Engineer: The target is the beta-sandwich domain of the ATP synthase delta/epsilon chain from Eubacterium pyruvativorans.

Target sequence: MAQKVKLEIMTPRELLYRDEVDSVSVKTVSGSEGFMAGHTWALKLLPEQGGVTIRNGKNTRKARLRGGCLYVRDDIIILCDEAEWVS

Starting minibinder: NMSEKEFYKIIVRGLKDIVIEVIDVLDDFESGKISASEAIKKLRELIKELIRLPDKYIEVFESHPDLWEVLKEIMEIIYDQIDYVKEEEKQ

The predicted pose of the binder on its target:
Amino acid sequence: MAQKVKLEIMTPRELLYRDEVDSVSVKTVSGSEGFMAGHTWALKLLPEQGGVTIRNGKNTRKARLRGGCLYVRDDIIILCDEAEWVS
Amino acid sequence: NMSEKEFYKIIVRGLKDIVIEVIDVLDDFESGKISASEAIKKLRELIKELIRLPDKYIEVFESHPDLWEVLKEIMEIIYDQIDYVKEEEKQ
């Protein structure tokens, strides 16, 4: 069975997202990267025009992300300047 | 409350800026711009900056437990990078 990973997305205005998910695809300054349970450590910068795609079961959610950083250790943590749900 | 929202913004920006600085320190170390000793010193200063946030804004941290969780994760990442730099120095 696929293991879930905790994702948190935080901006100066709010905690935008907190849940356990199947996978996360993030646009970083070095390109698009995918993360899921068991991913090794990562520390990445986020571009001024980027985004995240969150997959959890049958559900897919997308947000635009502007700036900030991403780190992955036990959890996936996104600290970005601004975030906006697409749909 | 206006003051709590302003302090929350300061805290989250501070947390974000600390992580960005960790990335910058590691880039400088890996490129040879700074020594392992200089990198470790900078990373330790970032731990000090990190723990000043709850020292200064304890009421906001008590109202937003997710800030504690993120702070703990950042501290662990910085310690991991100190260990990484030490291991790279041995080579």

Analyst: All the structures and binding effects here are computed predictions, not measurements.

Engineer: The first step mutates the binder's helix 4, E73->K. What happens?

Analyst: The modelled interface deteriorates, so the starting design remains the incumbent. E73 lies against target Y71, near the acidic D74 and D75. Lysine might seem a better electrostatic match, but the variant has no reliable pose, and the original contacts don't explain why.

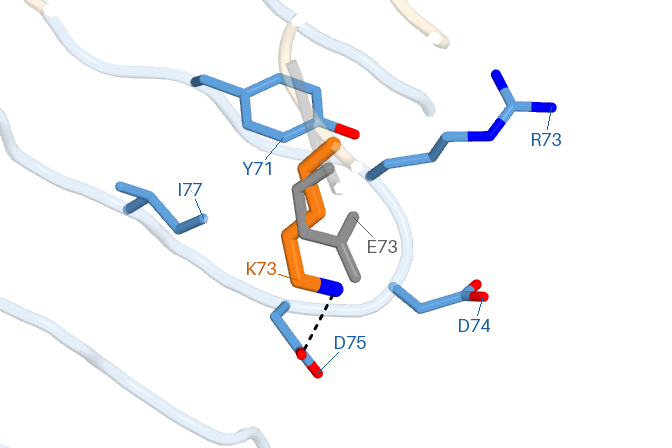
E73->K near target Y71, D74 and D75, with the old side chain gray, the new one orange and target residues blue. Throughout, dashed lines are the polar contacts of just the one model drawn; the text counts only contacts that most of the models share.

Engineer: What about K9->R in helix 1, with L67->S, E69->A and D80->S in helix 4?

Analyst: The modelled interface deteriorates, leaving placement uncertain. The set removes L67's packing on target M10, E69's salt bridges to target K6 and R18, and D80's to target R73. Any of these losses could matter.

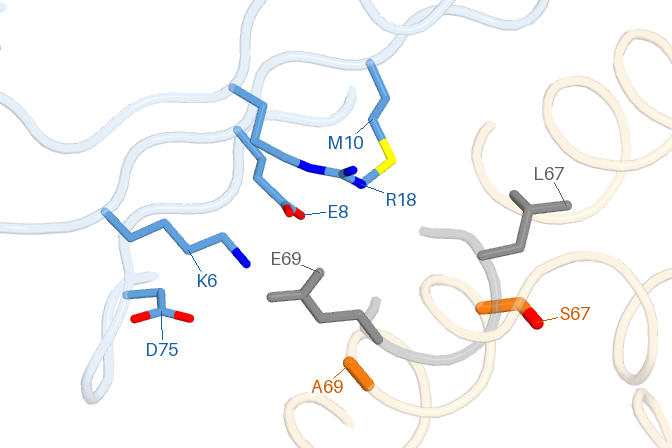
E69->A and L67->S near target K6, M10 and R18.

Engineer: And V70->A in helix 4?

Analyst: The modelled interface holds level, and the incumbent stays. Alanine gives up valine's packing on target M10, I77 and L79 but retains a backbone hydrogen bond to Y71. Binder E73 now reaches target I77, perhaps compensating.

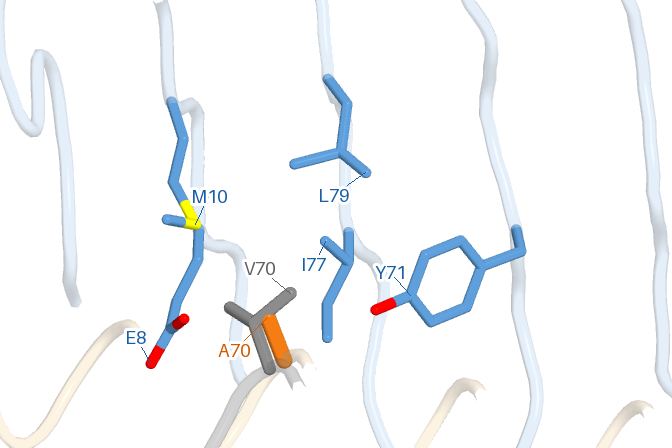
V70->A beside target M10, Y71, I77 and L79.

Engineer: Suppose we combine K9->R, V22->A, L67->G and E73->Q.

Analyst: That makes the modelled interface deteriorate, with no dependable pose. Glycine removes the side chain resting on target M10 and tends to loosen helices, while V22 only grazed target L43. The mutations' separate effects can't be untangled.

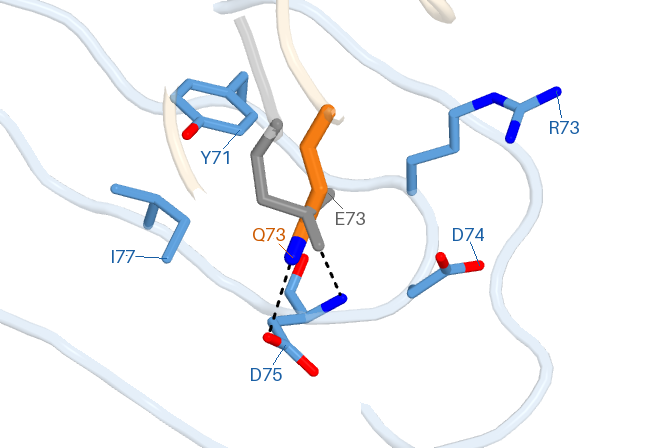
E73->Q near target Y71, D74 and D75.

Engineer: How does L26->Y in helix 1 fare?

Analyst: The modelled interface is essentially unchanged, so we keep leucine. It only brushes target L43, and tyrosine finds no lasting partner, suggesting a peripheral position.

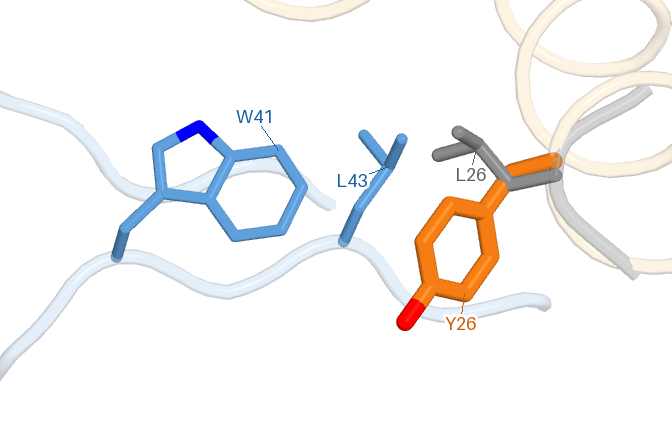
L26->Y near target W41 and L43.

Engineer: Next is K16->Y, also in helix 1.

Analyst: The modelled interface deteriorates. K16 lies along target G68 and L79 and forms a salt bridge with D81. The variant can't be placed reliably, plausibly because an uncharged ring cannot replace that pairing.

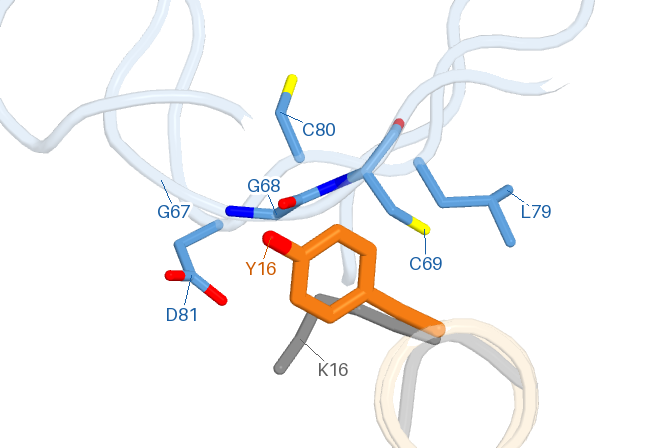
K16->Y laid onto the earlier design's pose, near target G68, L79 and D81.

Engineer: What does E73->Q do alone?

Analyst: The modelled interface improves, giving a new incumbent. Glutamine still packs on target Y71 and now hydrogen-bonds to D75, while binder Y8 gains a hydrogen bond to the target's L15 backbone. Since lysine also removed the negative charge without helping, the amide's fit probably matters beyond relieving repulsion.

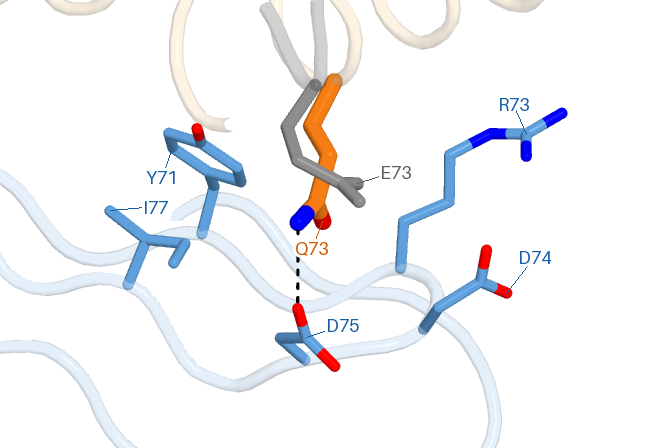
E73->Q beside target Y71, D74 and D75.

Engineer: Then Q73->I?

Analyst: The modelled interface deteriorates sharply, and no trustworthy pose remains. Isoleucine cannot hydrogen-bond to target D75, and a branched hydrocarbon likely suits this acidic patch poorly.

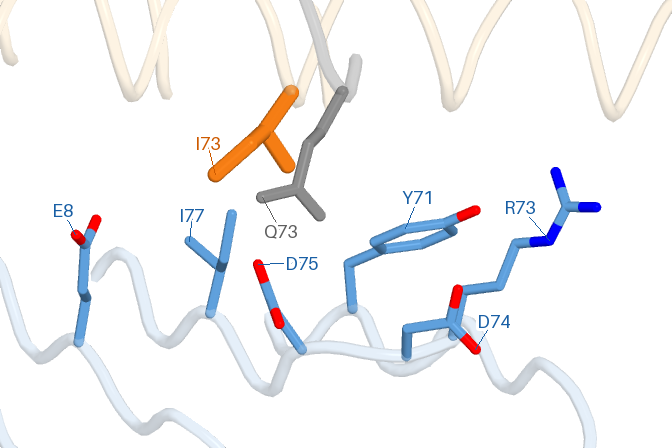
Q73->I near target Y71, D74 and D75.

Engineer: Take the binder's L15->K, E69->I, Q73->N and Q81->V together.

Analyst: Here the modelled interface deteriorates severely, with the binder's position unresolved. E69's salt bridge to target K6 is removed, and the shorter asparagine may miss target D75. Binder L15 hardly met target L79, while Q81 rested on target W41 and L43. No single cause is isolated.

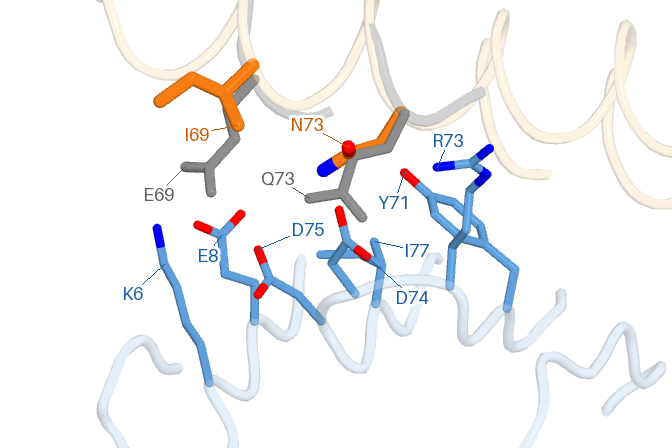
Q73->N and E69->I laid onto the earlier design's pose, near target K6, Y71 and D75.

Engineer: What about V19->A, L67->Y, I74->W and E76->D?

Analyst: The modelled interface deteriorates steeply, yielding no credible pose. Binder V19 and I74 both touch target Y71, so shrinking one and enlarging the other may spoil the fit. But the residues meeting target M10 and R73 change too, so that remains a guess.

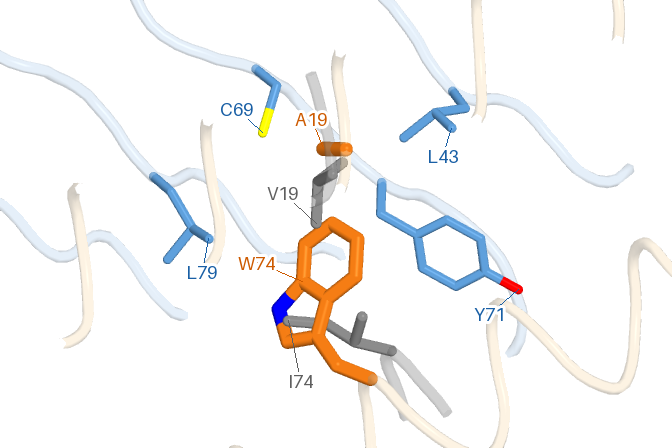
V19->A and I74->W around target C69 and Y71.

Engineer: And K16->N?

Analyst: It makes the modelled interface deteriorate badly, without a settled pose. Asparagine lacks both the chain that lay along target G68, L79 and C80 and the charge that paired with D81. Together with tyrosine, it suggests this position needs reach and positive charge.

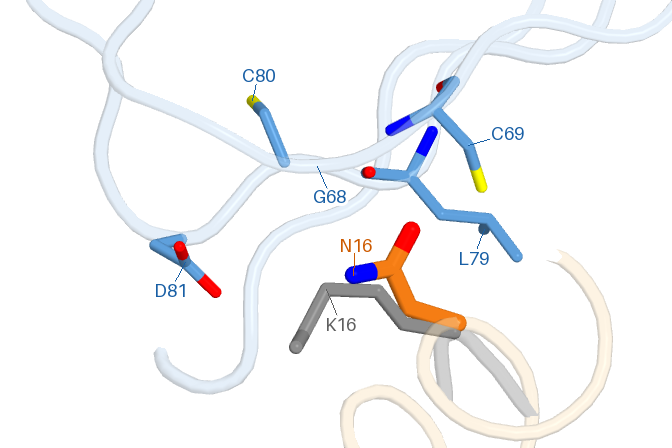
K16->N laid onto the earlier design's pose, near target L79, C80 and D81.

Engineer: How about Y8->W in helix 1?

Analyst: The modelled interface improves, and tryptophan carries forward. Tyrosine covered target P12 and E14. The larger ring also covers M10 and L15, and its hydrogen bond goes to the backbone of target T11 instead of L15. Broader coverage probably explains the gain.

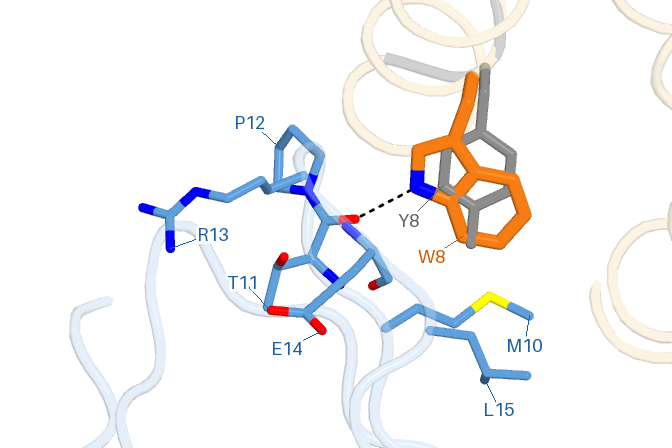
Y8->W against target M10, T11, P12, E14 and L15.

Engineer: What follows from I74->L in helix 4?

Analyst: The modelled interface improves, so leucine joins the incumbent. Both isomers pack on target Y71, while binder K16 shifts its packing from target C80 and D81 to C69. The contacts offer no clear explanation, though leucine's shape or greater helix preference may help.

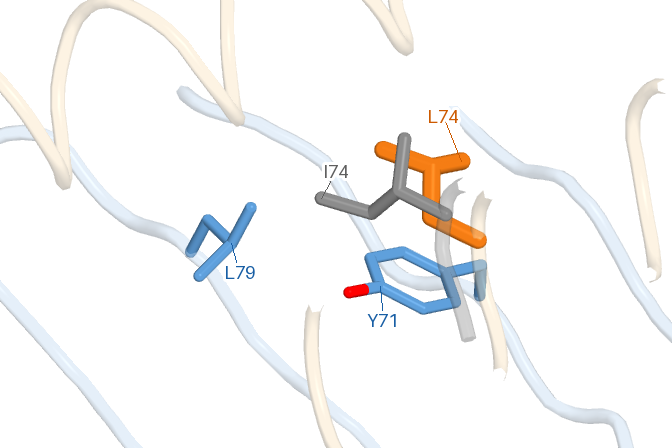
I74->L near target Y71 and L79.

Engineer: And L74->S?

Analyst: With serine the modelled interface deteriorates, so leucine stays. A hydrogen bond to target Y71 replaces the packing, which suggests that nonpolar cover is worth more to this ring than a polar partner.

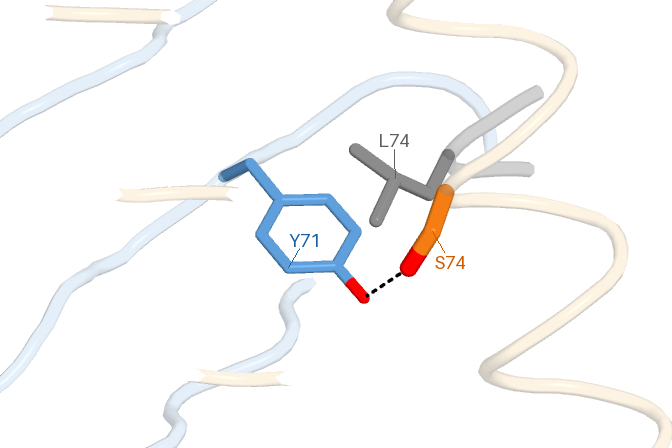
L74->S beside target Y71.

Engineer: Consider W8->Y, D66->E, Q73->K and L74->I together.

Analyst: The modelled interface deteriorates greatly. Binder position 8 loses target M10, L15 and the T11 hydrogen bond, and position 66 loses its salt bridges to target K6 and R18. K73 pairs with target D75 but approaches the like-charged K6. Binder V19 also leaves target Y71, so the cost may be shared.

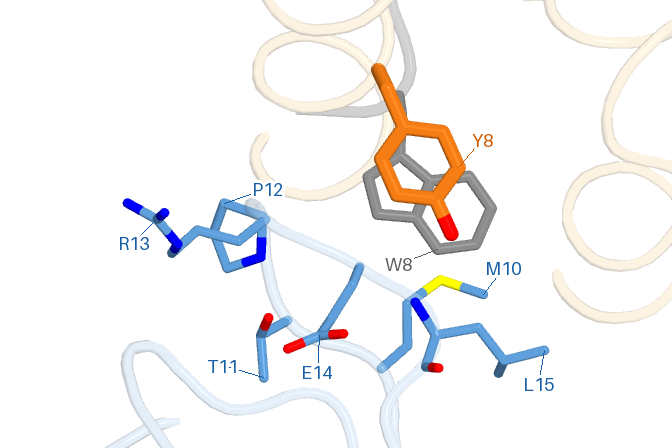
W8->Y near target M10, P12, R13 and E14.

Engineer: What does I77->V do in helix 4?

Analyst: The modelled interface improves, and this becomes the incumbent. Valine keeps target L43 and R73 but lets go of Y71, and binder E69 moves away from the like-charged target D74. A smaller side chain may let the helix settle better, though the contacts don't establish that.

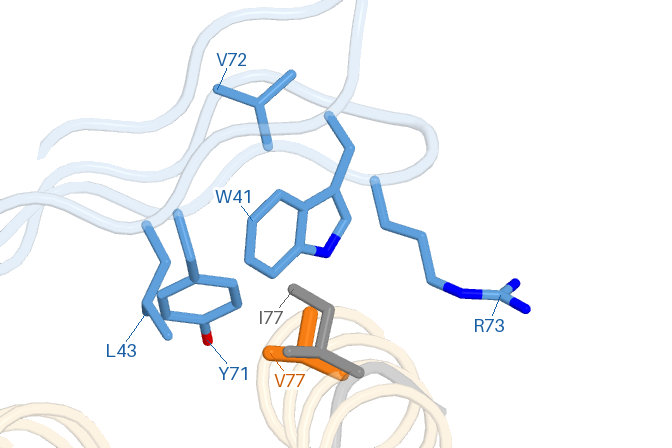
I77->V among target L43, Y71 and R73.

Engineer: And the binder's R13->I, in helix 1?

Analyst: The modelled interface stays about the same, so arginine remains. Either side chain rests on target P12, suggesting that this contact needs no charge.

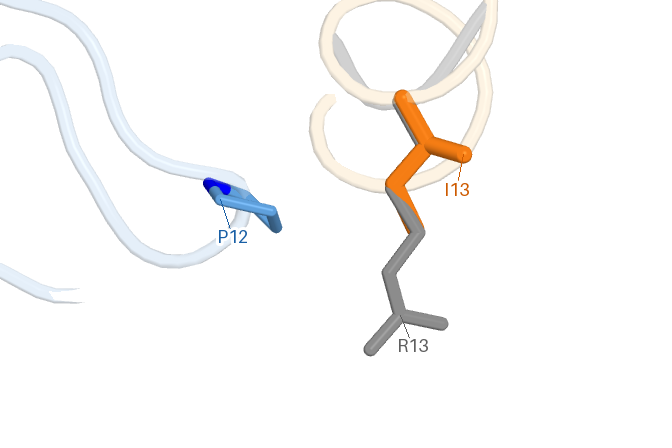
R13->I beside target P12.

Engineer: What about K9->A, K72->L, Q73->K and Q81->V?

Analyst: The modelled interface improves, and the whole set carries forward. Binder A9 still touches target P12, V81 still touches target W41, and position 72 has no stable partner before or after. K73 trades glutamine's hydrogen bonds with target D75 for a salt bridge with D74, and binder E69 regains target K6. No mutation earns individual credit, and lysine's earlier showing suggests its value depends on its surroundings.

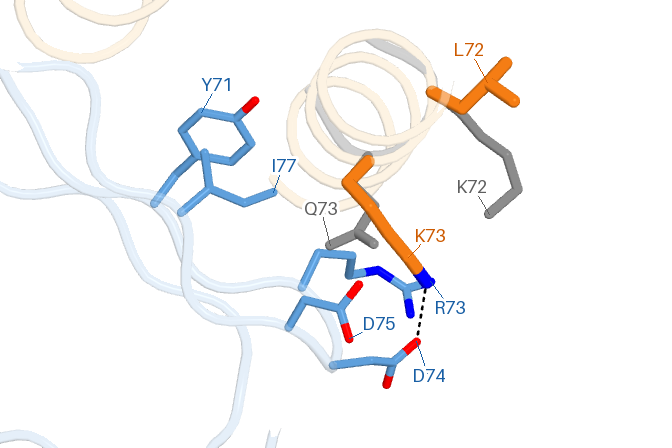
Q73->K and K72->L near target R73, D74, D75 and I77.

Engineer: And W8->Y alone?

Analyst: The modelled interface shows no real change, and tryptophan stays. Tyrosine loses the packing on target M10 and L15 but keeps P12 and E14, and hydrogen-bonds to the L15 backbone in place of T11's. Tryptophan's earlier advantage apparently depends on the rest of the binder.

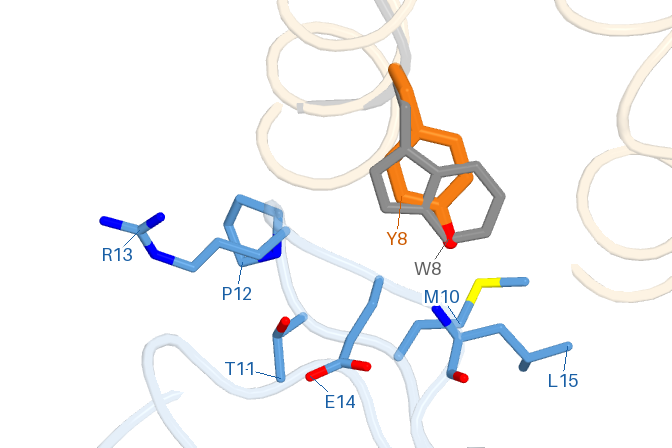
W8->Y against target M10, P12, E14 and L15.

Engineer: Which design is best overall?

Analyst: The one carrying Y8->W, K9->A, K72->L, E73->K, I74->L, I77->V and Q81->V. Its modelled interface improves greatly on the start, and its pose is predicted with confidence.

Final sequence: NMSEKEFWAIIVRGLKDIVIEVIDVLDDFESGKISASEAIKKLRELIKELIRLPDKYIEVFESHPDLWEVLLKLMEVIYDVIDYVKEEEKQ

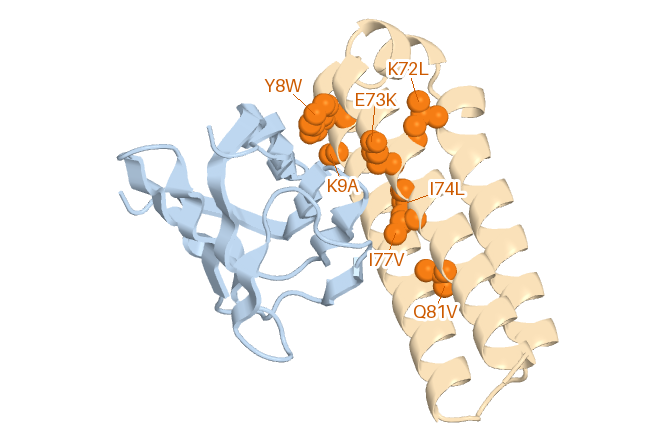
The whole final complex, with the target pale blue, the binder pale orange and side chains that differ from the start as orange spheres.

Engineer: So what does this target want from a binder?

Analyst: The predictions favor helices 1 and 4 laid across its strands. On helix 1, they favor an aromatic residue at position 8 over target P12 and E14, and lysine at 16 reaching target D81. Binder V12, V19, I20 and I23 supply further nonpolar packing, though none was varied alone.

On helix 4, they favor leucine at 74 against target Y71 and a compact valine at 77 against target L43. Position 73 suits a long polar side chain facing target D74 and D75: glutamine, or lysine in the right company. Binder D66, E69, E76 and D80 pair with the target's basic K6, R18 and R73, but changed only in groups, so their individual worth is uncertain. Binder positions 13, 26 and 70 each tolerated the substitution tried.

The predictions argue against giving up the lysine at 16, putting isoleucine beside the acidic patch at 73, or trading the packing at 74 for a small polar side chain.